An antibody at this site faces a largely polar surface, where acidic and basic side chains lie among glutamines and only scattered nonpolar patches. Burying such a surface strips water from groups that then need new partners. The target is a bacterial B12-binding domain-containing protein, or possibly one domain of it. All structures and binding effects here are model predictions, and experiments might show otherwise.

Target sequence: MPERRWRHRKERIMALNKFGFIFTGEGLDPCSDRAVIEKGQFSAIIIGMSNPDGVEKIAQELVQDGVQLIELCGGFGPLWTSRVINAIKNQIPVGSVGYGPESINMMAELFPAT

Starting antibody Fv: VH: QVQLQESGPGLVKPSETLSLTCTVSGFLVGNNFWHWVRQAPGKGLEWLGVIFINLSTNYNTPFTSRLTISVDTSKNQFSLKLSSVTAADTAVYYCARLGLSLKQHWGQGTLVTVSS VL: EIVLTQSPDFQSVTPKEKVTITCRASQSIGHDLHWYQQKPDQSPKLLIKHAKVLVSGIPSRFSGSGSGTDFTLTINSLEAEDAATYYCQQNWNTLNTFGQGTKLEIK

A model of the two together, with the target as the first chain:
Amino acid sequence: MPERRWRHRKERIMALNKFGFIFTGEGLDPCSDRAVIEKGQFSAIIIGMSNPDGVEKIAQELVQDGVQLIELCGGFGPLWTSRVINAIKNQIPVGSVGYGPESINMMAELFPAT
Amino acid sequence: QVQLQESGPGLVKPSETLSLTCTVSGFLVGNNFWHWVRQAPGKGLEWLGVIFINLSTNYNTPFTSRLTISVDTSKNQFSLKLSSVTAADTAVYYCARLGLSLKQHWGQGTLVTVSS
Amino acid sequence: EIVLTQSPDFQSVTPKEKVTITCRASQSIGHDLHWYQQKPDQSPKLLIKHAKVLVSGIPSRFSGSGSGTDFTLTINSLEAEDAATYYCQQNWNTLNTFGQGTKLEIK
Repeated sequence: MPERRWRHRKERIMALNKFGFIFTGEGLDPCSDRAVIEKGQFSAIIIGMSNPDGVEKIAQELVQDGVQLIELCGGFGPLWTSRVINAIKNQIPVGSVGYGPESINMMAELFPAT
Repeated sequence: QVQLQESGPGLVKPSETLSLTCTVSGFLVGNNFWHWVRQAPGKGLEWLGVIFINLSTNYNTPFTSRLTISVDTSKNQFSLKLSSVTAADTAVYYCARLGLSLKQHWGQGTLVTVSS
Repeated sequence: EIVLTQSPDFQSVTPKEKVTITCRASQSIGHDLHWYQQKPDQSPKLLIKHAKVLVSGIPSRFSGSGSGTDFTLTINSLEAEDAATYYCQQNWNTLNTFGQGTKLEIK
């Protein structure tokens, strides 16, 4: 029955209304350096941390709050994105910011190697 | 506006299965984590388990062989089944959403007595 | 398994006094320790999250401190409505754990 298949697909469509963003910055504490933006049914949870260590726990907490999508700043990269995906057992989509070749030299100046 | 309400039999015989349902309003059950917590009379809180958005579960170690948590998206409900009950399973049972970044939600609790 | 041990189990207290409740974890849990209040015939209510962050709407007389294995809930000037049982709870691993509880009564 093609209409039953279409009804089932429509009933499973869920609109995004809870979003999480995790970024890194010097000296940030993910316990306290948080902001929540709420408007109507939409919520955005924004969490700062000093480095990627511990992001798995933060991602698990966000999923417990009903977050439907996690985005990671460019300081994480694909390897940390993979670790986050694994920590939450791929329950929700996880993405991270990437930069094209036009930004590479400027990024190197912002994040010099030691 | 978010409400969680436990429902089910208040009396269960030993060796049978305890079955409870949590009816959720204000959230889609498929978009959240859902927990069960219980409290025996005069005792402390005991976490039973959680069901994740992808329907995987984590159960507290003593319950791994007896506990099943499940979701029914068509009724916007999630459920608890605890098999082979004894008098030690007599408790108030809470359903809950135990977020930390956003407000937590708890049901009011329902007493289930295991008795002959 | 992470075990949380609260102290004391019971305390009888006078209004306006300072009350201190401790929670010790069997291993380091960073700041993943949360405090709940439960009054008779009510569901638990979150007071403090991440060891030290006061939940919105909770009176400022409540505070939390500690990290790692040793944590403290403080009620700076006890009020009569603070008579309740208090629980610590951890979420360090995928298995949650509550402490055994600390009951506060008013003298």

Numbering is sequential along each chain and follows no antibody scheme. Antibody residues are marked VH or VL. Each design is compared with the parent sequence, meaning the best one so far.

## Design 1: VL His50Tyr/Lys52His

In CDR-L2, VL His50 lies against target Cys31 and hydrogen-bonds to target Glu61, while VL Lys52 forms a salt bridge with target Asp29. With His50Tyr/Lys52His, predicted binding is far weaker, and the model cannot place the antibody reliably. A bulkier ring or the lost positive charge could be responsible, but this pair cannot separate them.

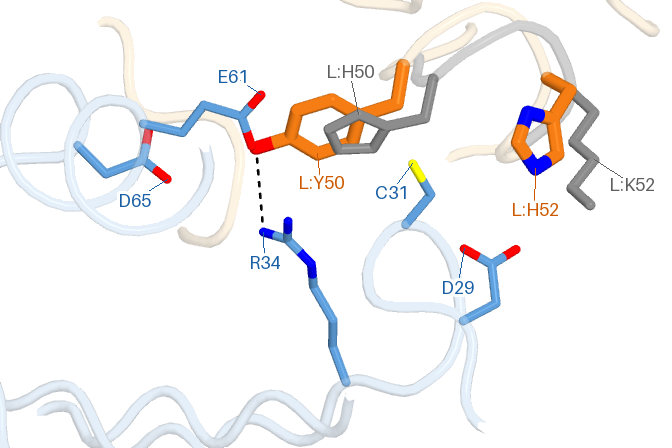
VL His50Tyr/Lys52His, with old side chains in gray, new ones in orange, and target Asp29, Cys31, Arg34, Glu61 and Asp65 in blue. Only one of the repeated predictions is pictured each time, with dashes for its possible hydrogen bonds; the text counts only contacts that most of the models share.

## Design 2: VH Asn31Trp

Asn31Trp replaces a CDR-H1 residue that grazes target Met14, Gly66 and Gln68. The calculation strongly disfavors it. No dependable pose emerges, perhaps because the large indole cannot fit where a small amide does.

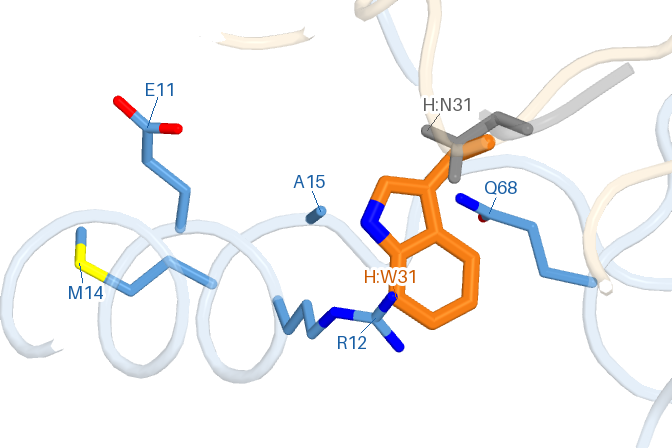
VH Asn31Trp near target Met14, Ala15 and Gln68.

## Design 3: VL Trp92Phe

Trp92Phe shrinks a CDR-L3 aromatic whose backbone hydrogen-bonds to target Lys57. Predicted binding is about the same, so the parent sequence stays. The bond persists with phenylalanine, as is reasonable for a main-chain contact.

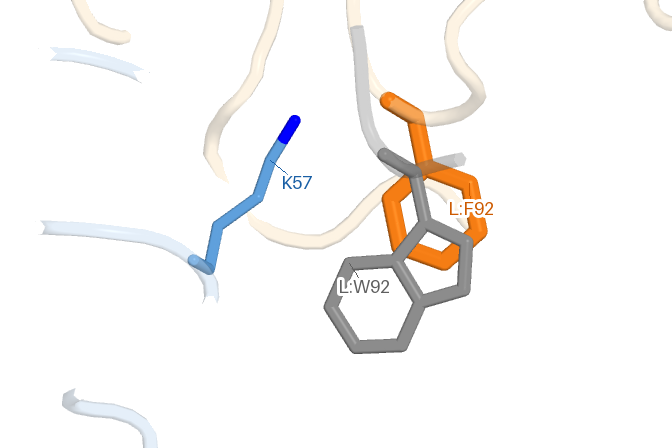
VL Trp92Phe beside target Lys57.

## Design 4: VH Phe33Leu/VL His31Thr

VH Phe33 in CDR-H1 rests on target Gln64, and VL His31 in CDR-L1 on target Cys31. Changing them to leucine and threonine has a negative predicted effect. The pose becomes uncertain. Losing flat rings may loosen the packing, though neither change can be blamed individually.

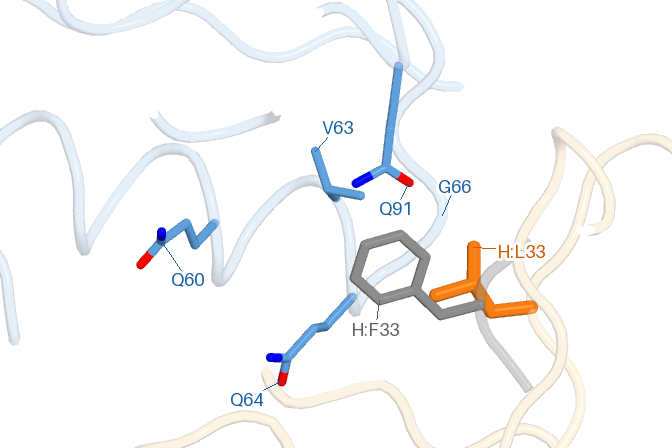
VH Phe33Leu near target Val63, Gln64 and Gly66.

## Design 5: VH Phe52Leu/Asn58Trp

In CDR-H2, VH Phe52 just reaches target Gln91, and VH Asn58 has no lasting contact. Phe52Leu/Asn58Trp is roughly neutral by the score and is not kept.

The antibody shifts, with VH Leu52 brushing target Val63, Gln64 and Gln91, and VH Trp58 also grazing that last residue. VH Asn31 and Asn32 gain hydrogen bonds to target Lys18, and VH Ile53 meets target Gln68. Meanwhile, VH Asn54 leaves target Gln91, VH Arg97 loses its bond to target Asp65, and VL Asp32 its salt bridge to target Lys57. Gains and losses appear to cancel.

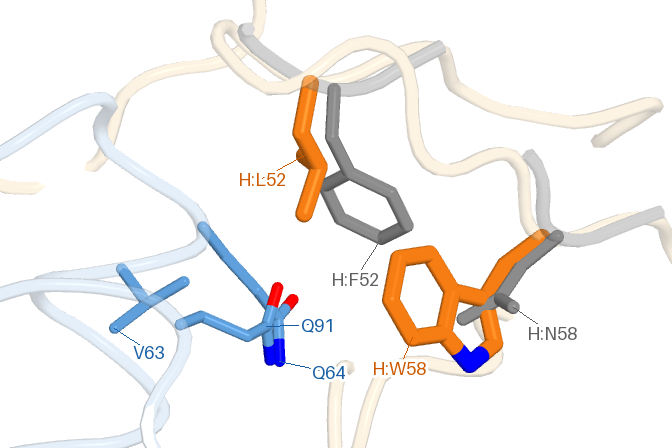
VH Phe52Leu/Asn58Trp near target Val63, Gln64 and Gln91, with the old antibody laid onto the new pose.

## Design 6: VH Ser101Gly

Ser101Gly removes a CDR-H3 side chain that hydrogen-bonds to target Arg34, Glu61 and Asp65 and sits against target Ile45. By the model, this design is much less likely to bind, and it has no well-defined pose. A hydroxyl can both donate and accept hydrogen bonds, which probably suits this cluster of opposite charges.

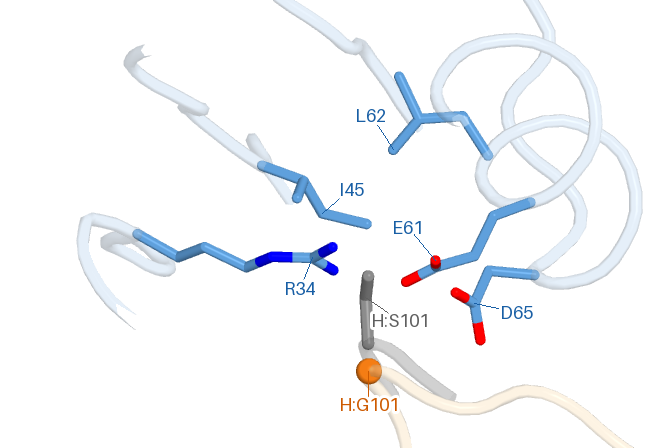
VH Ser101Gly laid onto the parent's pose, among target Arg34, Ile45, Glu61 and Asp65.

## Design 7: VH Ser56Asn

Ser56Asn alters a CDR-H2 residue with no consistent hold on the target. The predicted effect is negligible, and the starting sequence remains the parent. Asparagine finds no regular partner either, which likely explains the indifference.

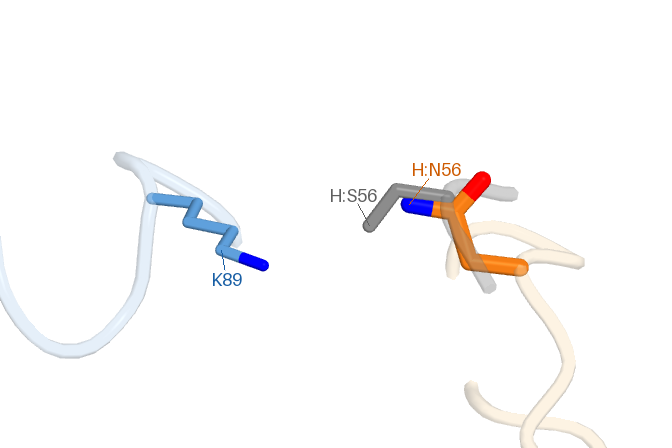
VH Ser56Asn with target Lys89.

## Design 8: VL Asp32Ser

Asp32Ser replaces the CDR-L1 carboxylate that pairs with target Lys57. Predicted binding is stronger, and this design becomes the parent sequence.

The serine makes no stable contact, but the antibody moves. VH Asn31 now packs against and hydrogen-bonds to target Asn17, and its backbone bonds to target Lys18. VH Phe33 leaves target Gln64, VH Asn54 leaves target Gln91, and VH Arg97 loses its bond to the target Asp65 backbone. The benefit may come from this repositioning. An exposed salt bridge often contributes little, since water already solvates both charges well.

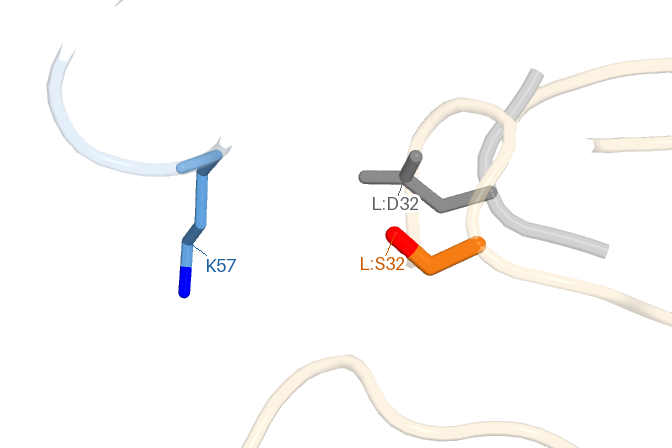
VL Asp32Ser with target Lys57.

## Design 9: VH Gly99Asn/VL Trp92Asp

VH Gly99 in CDR-H3 lightly contacts target Asp65, while VL Trp92 now lies along target Lys57 as well as bonding to it through the backbone. With asparagine and aspartate in their places, the design is far inferior by the score.

VL Asp92 forms a salt bridge with target Lys57, VH Asn99 grazes target Lys18 and Asp65, and VH Ser101 gains a bond to that aspartate. However, hydrogen bonds from VH Ser101 to target Arg34 and from VH Asn31 to target Lys18 disappear, and VH Leu102 comes off target Ile45. These losses probably outweigh the new charge pair, whichever change causes them.

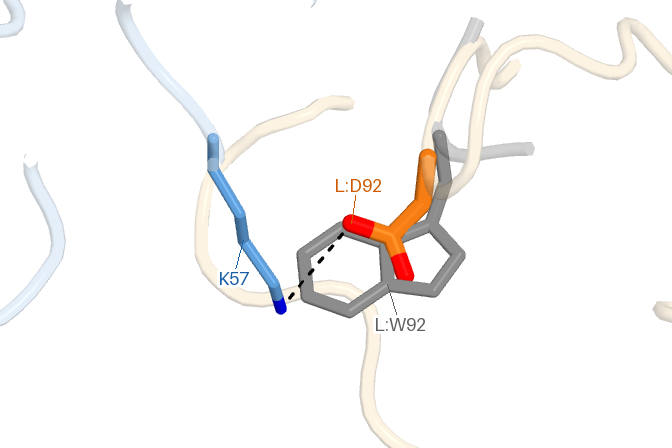
VL Trp92Asp beside target Lys57.

## Design 10: VH Gly99Ala

Gly99Ala adds only a methyl group to the residue skimming target Asp65. The calculation disfavors it. Alanine's contact is just as light, and VH Ser101 even gains a hydrogen bond to target Asp65, so the contacts do not explain the result.

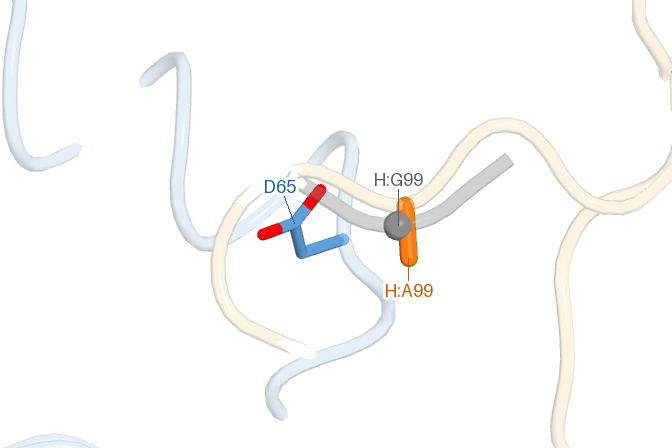
VH Gly99Ala beside target Asp65.

## Design 11: VL Thr94Phe

Thr94Phe puts a ring at a CDR-L3 position in faint contact with target Gln64. Predicted binding is essentially unchanged, and the change is set aside. The ring settles against target Gln60, Val63, Gln64 and Ile88, but VL Asn91 loses its hydrogen bond to target Gln64, possibly offsetting the added packing.

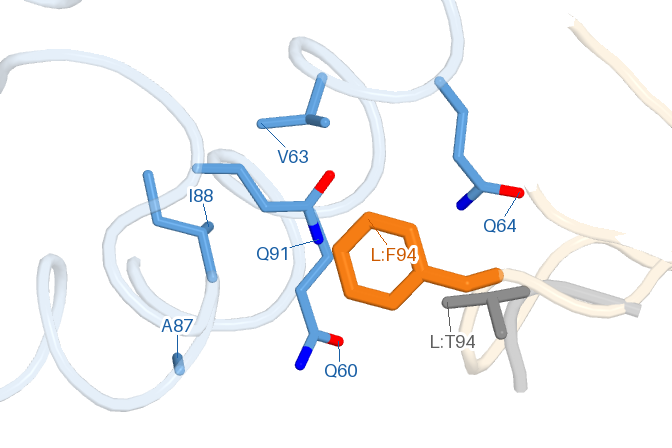
VL Thr94Phe with target Gln60, Val63, Gln64 and Ile88.

## Design 12: VH Leu100His

In CDR-H3, VH Leu100 leans on target Glu61 and bonds through its backbone to target Asp65. Leu100His comes out level by the score and is not adopted. The backbone bond survives, while the packing is lost, as is the bond from VL Asn91 to target Gln64. The main chain seems to matter more here than the side chain.

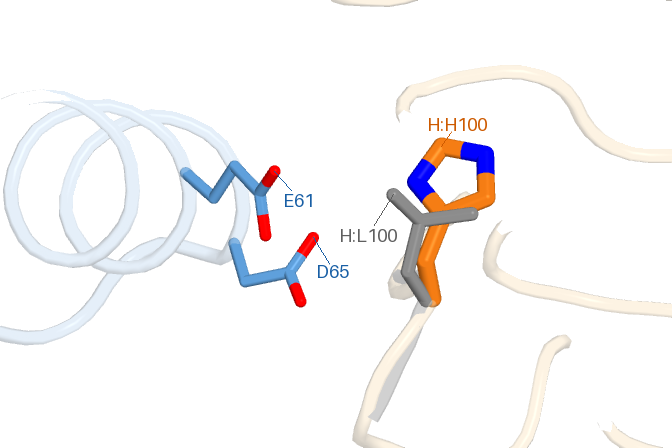
VH Leu100His near target Glu61 and Asp65.

## Design 13: VL Lys52Ser

Lys52Ser shortens the residue that pairs with target Asp29 and lies against target Cys31. The predicted effect is strongly negative. Serine keeps neither contact, VL Val53 also parts from target Cys31, and VH Asn31 loses its bond to target Asn17. Lysine likely anchors CDR-L2 through both charge and reach, and its loss may have contributed to the result of Design 1.

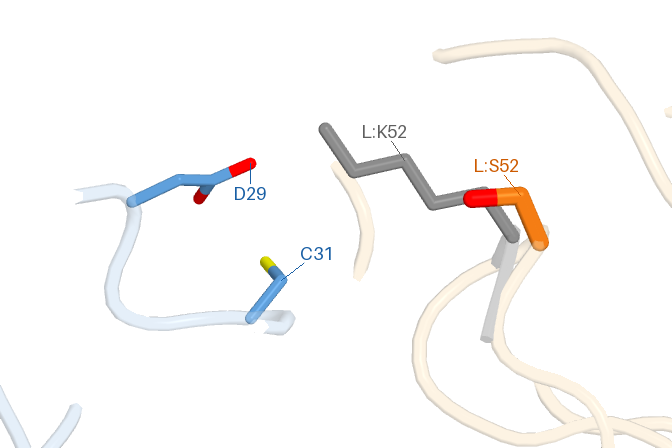
VL Lys52Ser with target Asp29 and Cys31.

## Design 14: VH Ser101Val

In the current parent sequence, VH Ser101 hydrogen-bonds to target Arg34, touches target Ile45 and makes a backbone bond to target Asp65. Ser101Val makes predicted binding much weaker, leaving no trustworthy pose. Valine adds bulk and glycine removes it, yet both fare badly, which points to the missing hydroxyl.

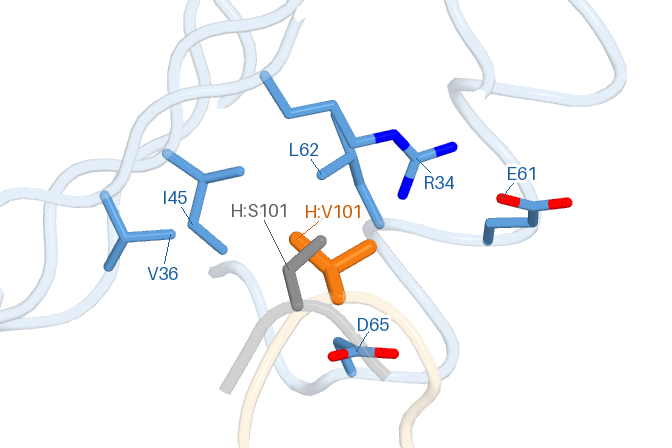
VH Ser101Val among target Arg34, Ile45, Glu61 and Asp65.

## Design 15: VH Phe33Val

Phe33Val trims the CDR-H1 ring that now rests on target Gly66. The calculation favors it, and it joins VL Asp32Ser in the parent sequence.

Valine contacts both target Gln64 and Gly66, and VH Ile53 also reaches that glycine. Hydrogen bonds from VH Asn31 to target Asn17 and from VL Asn91 to target Gln64 are lost. A compact side chain may let the neighboring loops sit closer to the end of the target helix.

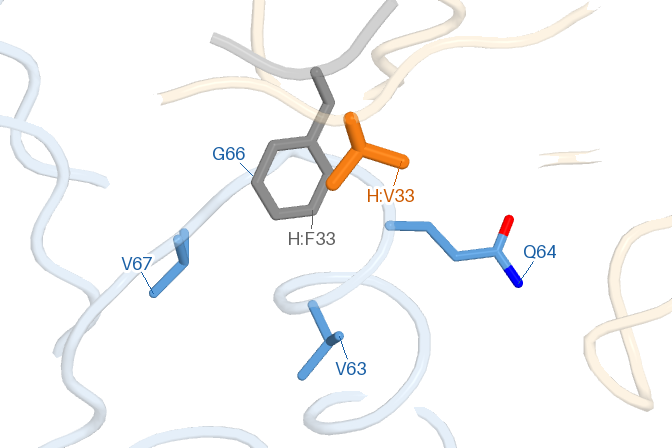
VH Phe33Val near target Val63, Gln64, Gly66 and Val67.

## Design 16: VH Val33Leu

Val33Leu lengthens the side chain lying against target Gln64 and Gly66. This design is less likely to bind, by the model. Leucine adds contact with target Val63, and VL His50 meets target Arg34, but VH Phe52 loses its packing on target Gln64. Valine outranks both leucine and phenylalanine, suggesting that larger residues here hinder their neighbors.

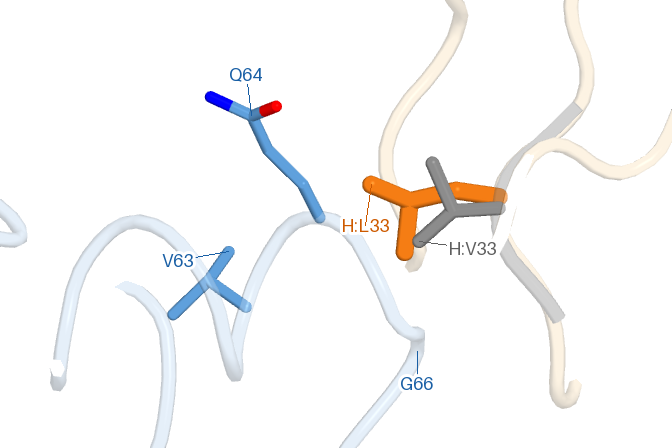
VH Val33Leu near target Val63, Gln64 and Gly66.

## Design 17: VH Gly99Ala/VL Thr94Phe

This design changes VH Gly99, which skims target Asp65, to alanine, and VL Thr94, which brushes target Gln60 and Gln64, to phenylalanine. It is superior by the score, and both changes are carried forward.

The ring again covers target Gln60, Val63, Gln64 and Ile88, while the alanine's contact stays slight. VH Ser101 gains a hydrogen bond to target Asp65, VL Asn93 gains one to target Gln60, and VL His50 packs against target Arg34. Singly, in the parent with VH Phe33, the alanine is disfavored and the phenylalanine neutral. The gain may therefore depend on their pairing, on VH Val33, or on both.

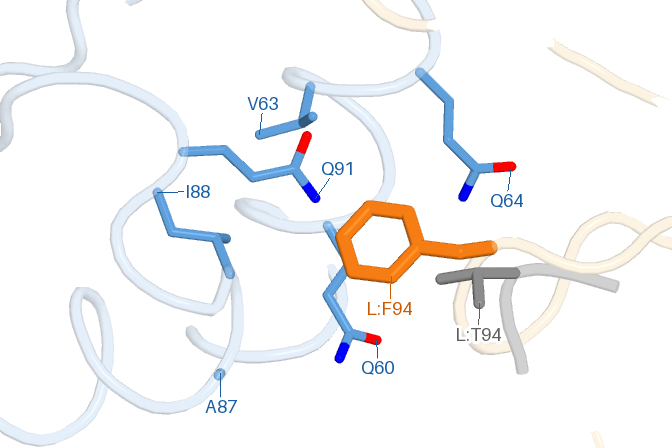
VL Thr94Phe with target Gln60, Val63, Gln64, Ala87 and Ile88.

## Design 18: VH Leu28Ser/Ala99Ser

VH Leu28 in CDR-H1 has no persistent target contact, and VH Ala99 only grazes target Asp65. With Leu28Ser/Ala99Ser, predicted binding is weaker, so the parent sequence stands. VH Ser99 hydrogen-bonds to target Asp65, but the antibody adopts a different pose. Either change might reshape its loop enough to outweigh that bond.

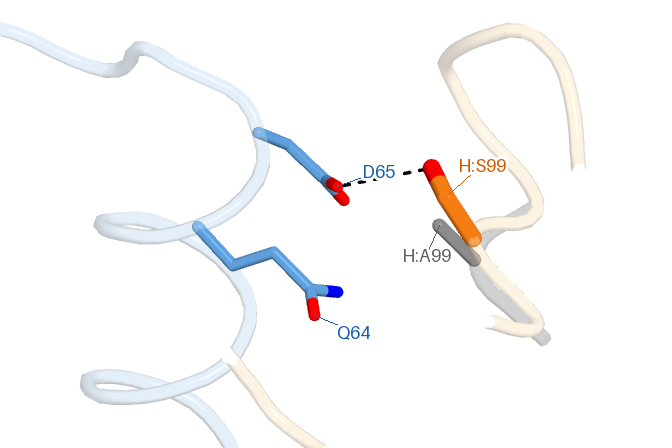
VH Ala99Ser near target Gln64 and Asp65, with the old antibody laid onto the new pose.

## What the predictions favor

Design 17 is the best overall, carrying VH Phe33Val/Gly99Ala and VL Asp32Ser/Thr94Phe. Its predicted binding is far stronger than that of the start, and its interface is modelled with confidence.

Final sequence: VH: QVQLQESGPGLVKPSETLSLTCTVSGFLVGNNVWHWVRQAPGKGLEWLGVIFINLSTNYNTPFTSRLTISVDTSKNQFSLKLSSVTAADTAVYYCARLALSLKQHWGQGTLVTVSS VL: EIVLTQSPDFQSVTPKEKVTITCRASQSIGHSLHWYQQKPDQSPKLLIKHAKVLVSGIPSRFSGSGSGTDFTLTINSLEAEDAATYYCQQNWNFLNTFGQGTKLEIK

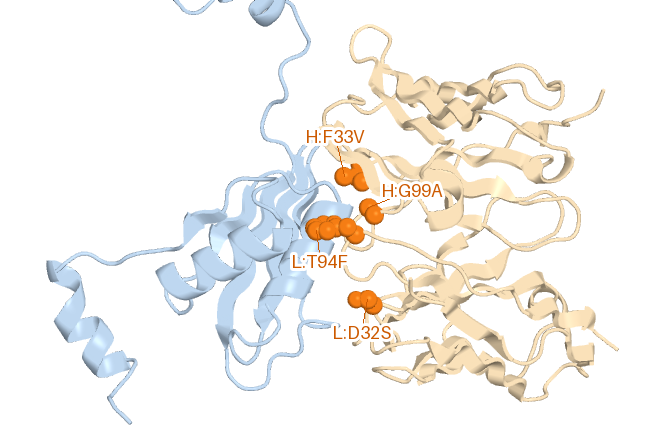
The whole final complex, with the target in pale blue, the antibody in pale orange and the side chains that differ from the start as orange spheres.

The predictions favor a small hydroxyl at VH 101, between target Arg34 and Asp65, and a long, positive side chain at VL 52, facing target Asp29. Around them, the VH Leu100 backbone bonds to target Asp65, VH Leu102 lies on target Lys18, Ser43 and Ile45, and VL His50 engages target Cys31, Arg34 and Glu61. VH Asn31 and Asn32 supply hydrogen bonds to target Lys18.

Along the target helix bearing Gln60, Val63 and Gln64, the calculation favors fitted nonpolar packing: compact valine at VH 33 beside VH Phe52, and phenylalanine at VL 94 in combination with alanine at VH 99. Near target Lys57, it prefers serine to aspartate at VL 32 and accepts either tryptophan or phenylalanine at VL 92.

The predictions argue against removing the VH 101 hydroxyl or the VL 52 lysine, placing tryptophan at VH 31, and enlarging VH Val33. They also give no automatic reward for an extra salt bridge or hydrogen bond, whose worth appears to depend on how the rest of the interface responds.